# Design review of a minibinder against cyclohexyl-isocyanide hydratase

The target was a protein annotated as cyclohexyl-isocyanide hydratase, from the Terrabacteria group, or possibly one domain of it. The site combined a charged helical face with neighboring strands and loops.

Target sequence: MDIRRLTSEDAVSYRALRLRSLQENPEAFLVTYDSEVSKPIEEIQHKLQPSSKRFTLGCFDKQELVGMVTFVREQHLKTIHKGNIYAMYVSPSCRGQKIGKALMKELVQRASVLEGLEQIGLTVISENRAAKQLYISLGFTVCGLEKNALKYEGQYWDEEKMVLELD

Starting binder, 80 residues: SQEERDRARAEELVPEGRALFALVKEKGFDRMSPEKQAAIKANLDPMADFFDLYDEPGRYTSEELRPFAVAIANVQELLQ

A model of the two together, with the target as the first chain:
Amino acid sequence: MDIRRLTSEDAVSYRALRLRSLQENPEAFLVTYDSEVSKPIEEIQHKLQPSSKRFTLGCFDKQELVGMVTFVREQHLKTIHKGNIYAMYVSPSCRGQKIGKALMKELVQRASVLEGLEQIGLTVISENRAAKQLYISLGFTVCGLEKNALKYEGQYWDEEKMVLELD
Amino acid sequence: SQEERDRARAEELVPEGRALFALVKEKGFDRMSPEKQAAIKANLDPMADFFDLYDEPGRYTSEELRPFAVAIANVQELLQ
């Protein structure tokens, strides 16, 4: 299994895996399936181009994309010392903390060399104990709880905010 | 409220902005002059930055929306 930064050539594989994640766990993501499927492939290709502000890592089992995670730097002058993790997903057939942990480790390593970055943040559904334990094992700590942060199909989920301080 | 006006404007503009990524390709971006390519890219980048805010975490203000609207108009003009 190989972990690398996705490029514009991976746009189709990225979309396929992203759409599967939104079908399996719609409560885990702010973006909806309908919103994602409506995006032109050219927008996704552009997003995967080299950037100092964002990058997406993919985990490949041979040539199949089976896991992904995205980092986005905050854009405002007062918050540019922060970046956030989105779109963490591992295919069910490859499900395990090893792939998720490897993706997160690689993300943190790449983010830690970005000039001026001091914090990496993420949110996680309170009920997702496996993800929380993974993030805790990487040094993330809980710094907030948002009750009823997400509402989808008449149901509510709490979200916890977690932060990793970079040295 | 300003927040409600910004949301309504973003909901109108976002589909227009997304469609421009496909339209730029359809208009033959790879065969445009380097100067025109650079001008288009200079506007697509801030549009993508806005999508990062709009999609997740879904938080933005007029400060981010204004450059996004300008970038859309600029690309539309460059494609005429």

All structures and changes in binding described here were computed, and none was measured experimentally.

In the starting model, binder helix 1 laid R18, F21 and K25 against the target's K39, E42, E43 and H46. Helix 2 was acidic, with D49, D52, D55 and E56 facing the target's K53, R54, K39 and R18. From helix 3, E64 reached target H76. Each mutant was compared with the parent sequence, meaning the best design up to that point.

## 1. N74R

N74R, in binder helix 3, was favored by the calculation and entered the parent sequence. Neither asparagine nor arginine made a persistent contact with the target, so the interface did not explain the gain. An indirect effect was possible, since arginine generally suits a helix better than asparagine.

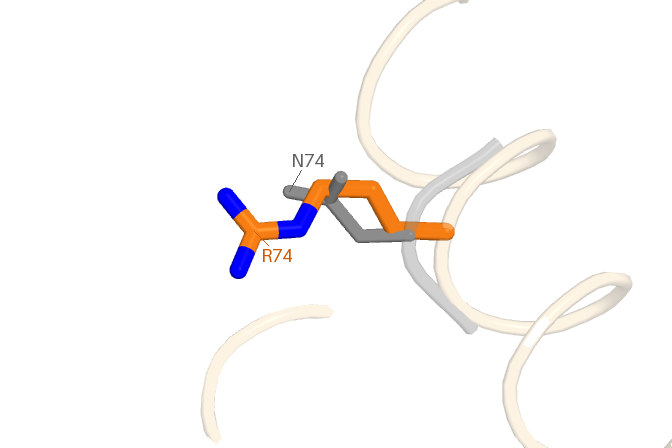
Binder mutation N74R, with the old side chain gray and the new one orange; target residues, blue in close-ups, were too distant to draw here. Each close-up shows one of several predicted models, with close polar atoms joined by dashes; the text follows the consensus of the predictions, so the two can differ.

## 2. F21Y

Predicted affinity was far lower with F21Y in helix 1, and phenylalanine was kept. Both rings lay against target E42, E43 and H46, and the mutant even added a salt bridge from binder K25 to target E42 and a contact from binder E63 to target H76. The contacts gave no reason for the loss, though the added hydroxyl may have been poorly accommodated.

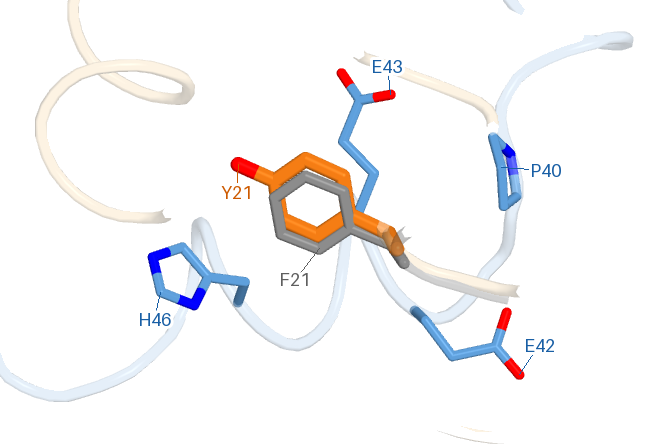
Binder mutation F21Y beside target P40, E42, E43 and H46.

## 3. E56Y

E56Y, in helix 2, brought a large predicted loss and was set aside. The glutamate had formed a salt bridge with target R18 and rested against V31 and Y86, whereas tyrosine retained only the Y86 contact. In this background, the ring apparently gave up an ion pair without finding a replacement.

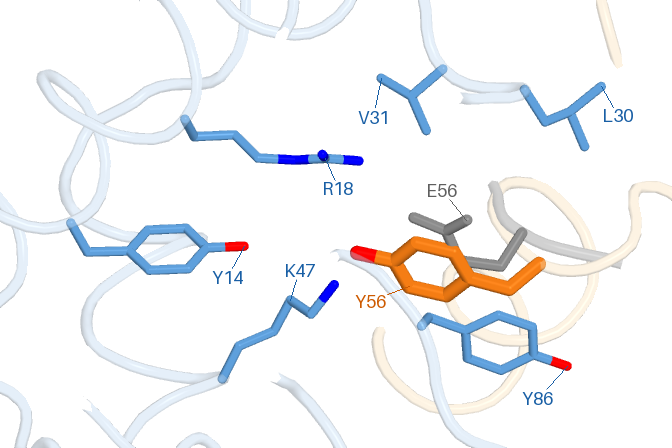
Binder mutation E56Y among target Y14, R18, L30, V31, K47 and Y86.

## 4. K41R/L53F

The calculation strongly disfavored the helix 2 pair K41R/L53F, and neither mutation was retained. Binder K41 had only grazed target H46 and Q49, while L53 had leaned on target Q75. The mutant could not be placed reliably on the target, so its contacts were unknown and the loss could not be assigned to either mutation.

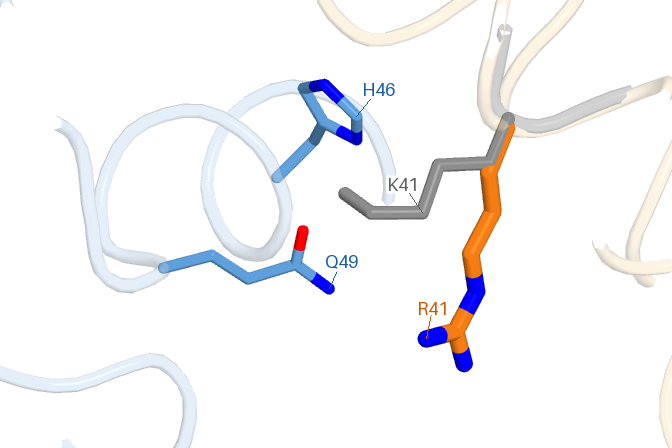
Binder mutation K41R, overlaid on the parent's pose, near target H46 and Q49.

## 5. P57Q

Predicted binding improved with P57Q in helix 2, which joined N74R in the parent sequence. Proline had made only marginal contact with target L30 and Y86; glutamine settled against Y86 and hydrogen-bonded to it. That bond, or the removal of a proline from a helix, may have accounted for the gain. It came even though binder L53 lost contact with target Q75, and binder E64 with target H76.

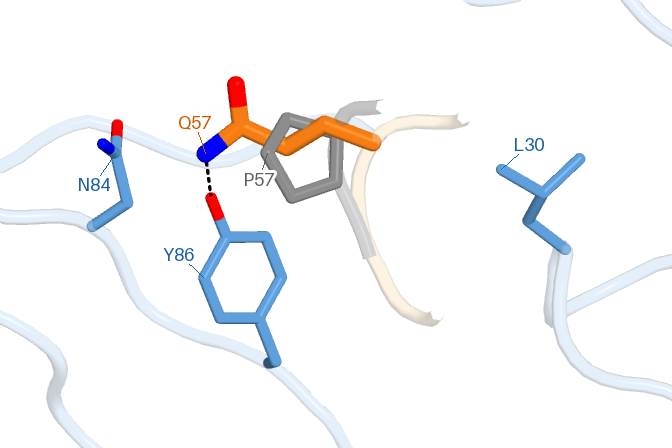
Binder mutation P57Q with target L30, N84 and Y86.

## 6. F21I

F21I sharply reduced predicted binding and was dropped. Where phenylalanine had covered target E42, E43 and H46, the isoleucine mutant had no dependable bound arrangement. A shorter, β-branched side chain probably could not reproduce the ring's flat surface against the target helix.

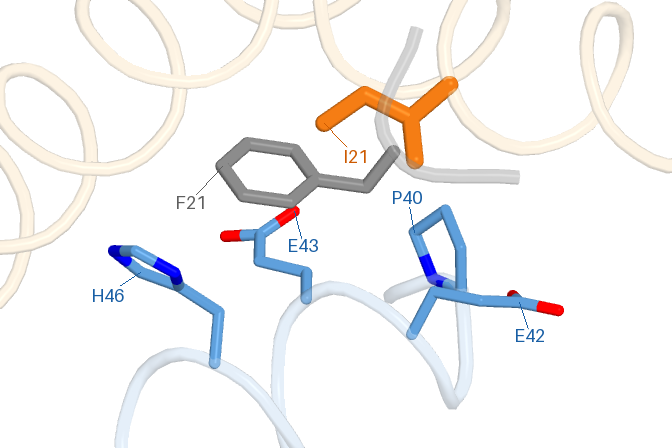
Binder mutation F21I beside target P40, E42, E43 and H46.

## 7. E77K

The charge reversal E77K, in helix 3, left predicted binding essentially unchanged and was not adopted. Neither side chain engaged the target consistently, which suggested that charge mattered little at this position.

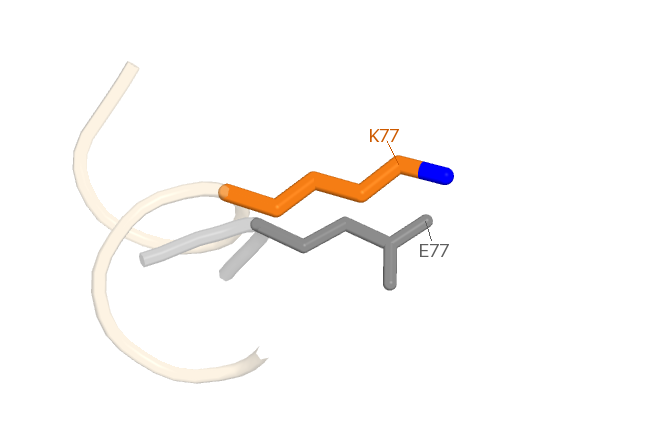
Binder mutation E77K, with no target residue near enough to draw.

## 8. A22L/D52E

A large predicted loss followed A22L/D52E, so the parent sequence stood. In helix 1, leucine merely brushed target P40 and E42, as alanine had. In helix 2, D52 had paired with target R54 and touched V72, but the longer glutamate paired with target K47 instead. New contacts from binder K25 to target E42 and binder D55 to target V31 did not compensate. The switch of partner was a plausible cause, although the mutations were not tested separately.

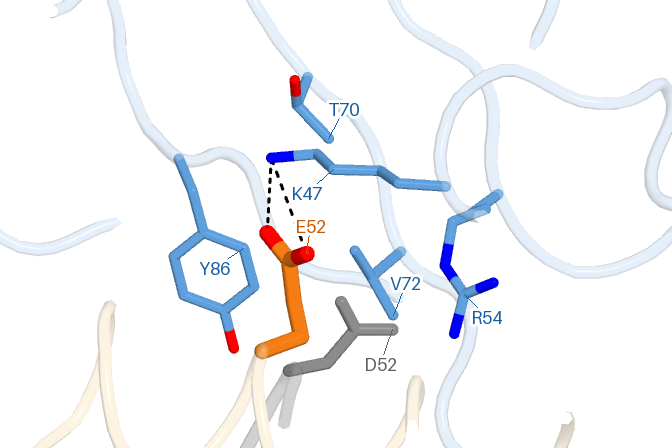
Binder mutation D52E among target K47, R54, T70, V72 and Y86.

## 9. E56Y/E64D

Predicted affinity was higher with E56Y/E64D, and both mutations were carried forward. Binder Y56 again gave up the salt bridge to target R18, but this time it hydrogen-bonded to K47 and lay against V72 as well as Y86. In helix 3, D64 formed a hydrogen bond to target H76, which E64 had ceased to contact. Binder L53 also regained target Q75, while binder Q57 let go of Y86.

E56Y had been strongly disfavored alongside P57 and E64, so its effect appeared to depend on the surrounding sequence. The gain could not be credited to either mutation alone.

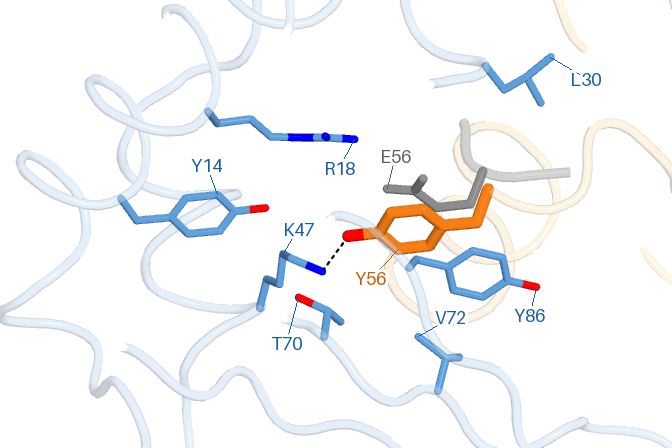
Binder mutation E56Y among target Y14, R18, L30, K47, T70, V72 and Y86.

## 10. D64A

D64A was heavily disfavored by the calculation, and aspartate stayed. Alanine removed the group that had hydrogen-bonded to target H76, and the binder's placement became uncertain. This suggested that the link helped anchor helix 3 in this parent sequence, although an earlier one had managed without it.

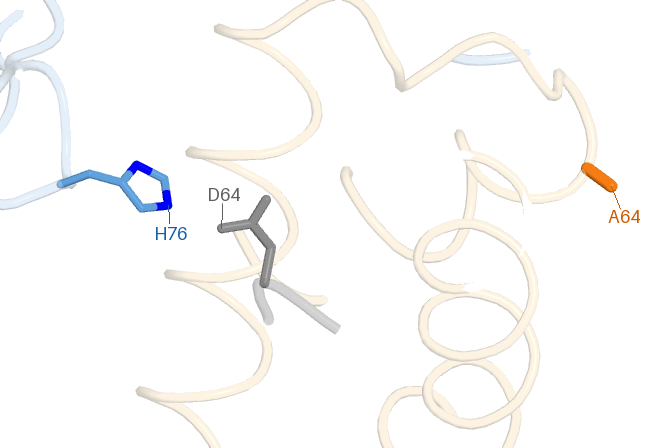
Binder mutation D64A, overlaid on the parent's pose, near target H76.

## 11. D55V/D64K

Predicted binding fell steeply with D55V/D64K, which was discarded. Binder D55, in helix 2, had touched target V31 and formed a salt bridge with K39, despite lying near the like-charged E43. D64 had supplied the bond to target H76. No reliable complex emerged once both carboxylates were gone. Given the D64A result, the change at position 64 might have sufficed, leaving the effect of D55V unresolved.

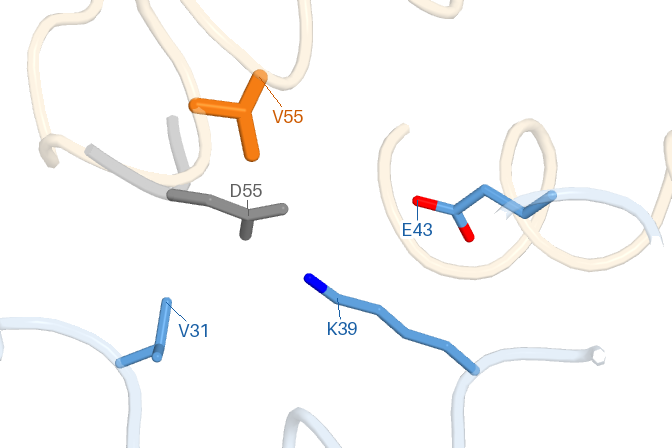
Binder mutation D55V, overlaid on the parent's pose, near target V31, K39 and E43.

## 12. D49K

D49K, in helix 2, gave a predicted loss and was not kept. The aspartate's salt bridges to target K53 and R54 disappeared, and lysine was presumably a poor match for that basic patch. A backbone hydrogen bond to target Q75 survived and lysine added contact with the same residue, perhaps explaining why this loss was milder than the earlier ones.

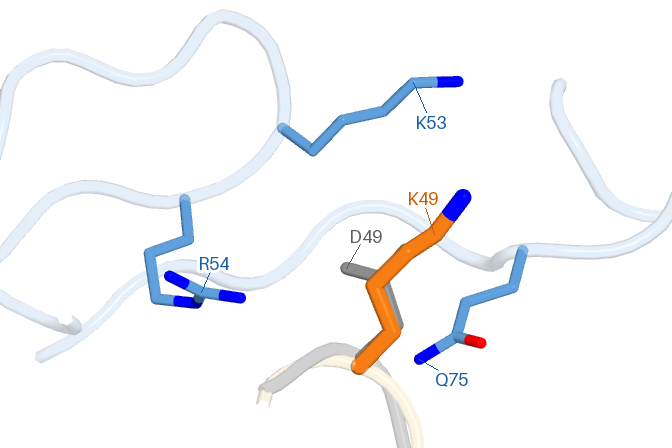
Binder mutation D49K with target K53, R54 and Q75.

## 13. F21R

With F21R, predicted affinity was much lower, and phenylalanine again remained. Arginine stayed against target E43 and H46 but lost E42, which formed a salt bridge with binder K25. The arginine itself formed no ion pair with either glutamate, suggesting that this spot rewarded shape more than complementary charge.

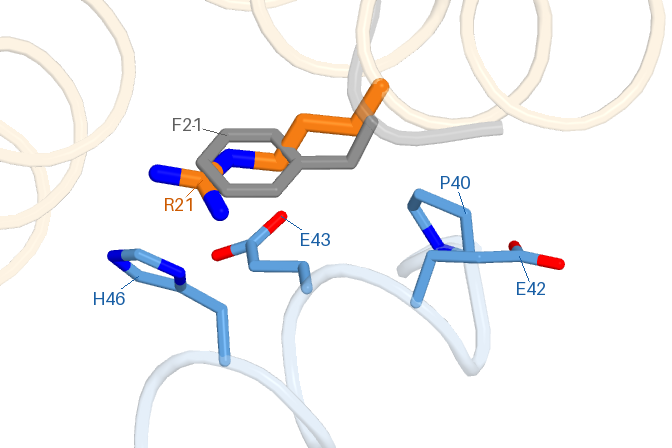
Binder mutation F21R beside target P40, E42, E43 and H46.

## 14. F51L

F51L, in helix 2, was about neutral in the calculation and did not displace the parent sequence. Leucine rested on target E43 as phenylalanine had, so the ring seemed dispensable. Elsewhere, binder A22, D55 and Q57 picked up contacts with target P40, K47 and Y86, respectively, while binder R18 lost its close fit against E43.

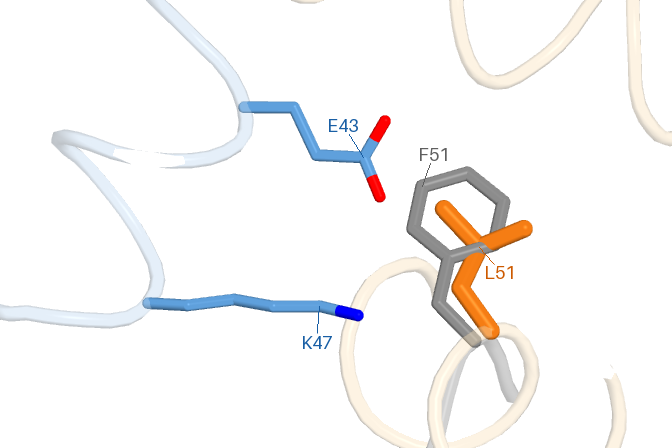
Binder mutation F51L with target E43 and K47.

## 15. L44Y/F51H

The helix 2 combination L44Y/F51H greatly reduced predicted binding and was rejected. Y44 made fuller contact with target H46 than leucine had, H51 replaced phenylalanine's nonpolar contact with a hydrogen bond to target E43, and binder D49 gained further contact with target Q75. These additions did not explain the loss. Bulk at position 44 or polarity at position 51 may have been costly, but neither was isolated.

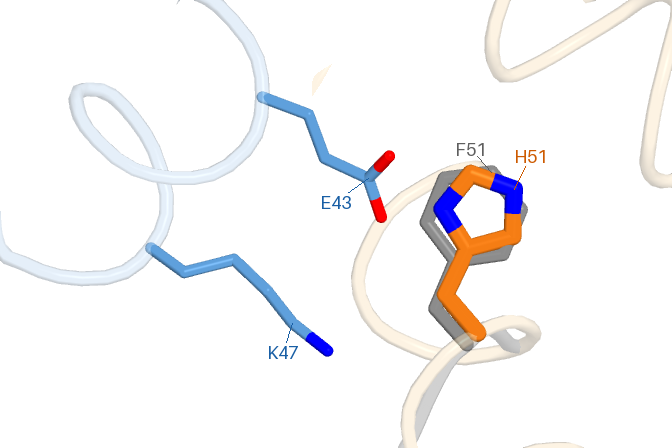
Binder mutation F51H with target E43 and K47.

## The final design and what the target favored

The best design was N74R/P57Q/E56Y/E64D, obtained as mutant 9, with a large predicted gain over the start.

Final sequence: SQEERDRARAEELVPEGRALFALVKEKGFDRMSPEKQAAIKANLDPMADFFDLYDYQGRYTSEDLRPFAVAIARVQELLQ

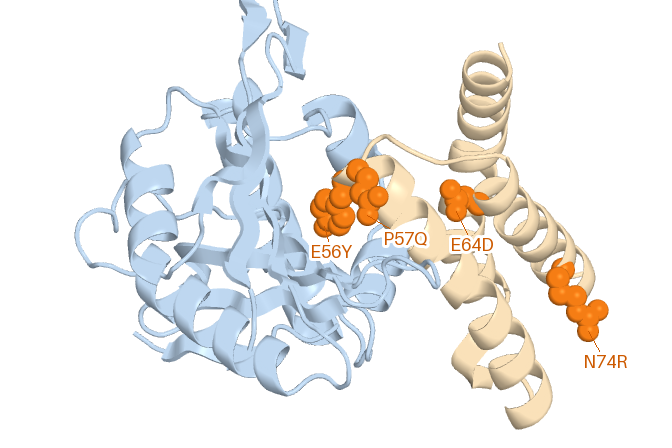
The final complex, with the target pale blue, the binder pale orange and the side chains changed by E56Y, P57Q, E64D and N74R as orange spheres.

The predictions favored phenylalanine at binder position 21, against target E42, E43 and H46; tyrosine, isoleucine and arginine were all substitutions to avoid. Along helix 2, they favored an acid at 49 facing target K53 and R54. They also supported keeping D52 against target R54 and D55 against K39, although those positions were changed only in double mutants. Position 51 accepted either of the nonpolar residues phenylalanine and leucine.

Tyrosine at 56, reaching target K47, V72 and Y86, was favored together with Q57 and D64, but not alongside the original residues. In the favored combination, the aspartate facing target H76 was one to preserve. Away from the interface, arginine was preferred to asparagine at 74, and position 77 tolerated a charge reversal. Overall, the predictions favored a closely fitting ring and well-placed aspartates, and added contacts alone were a poor guide to improvement.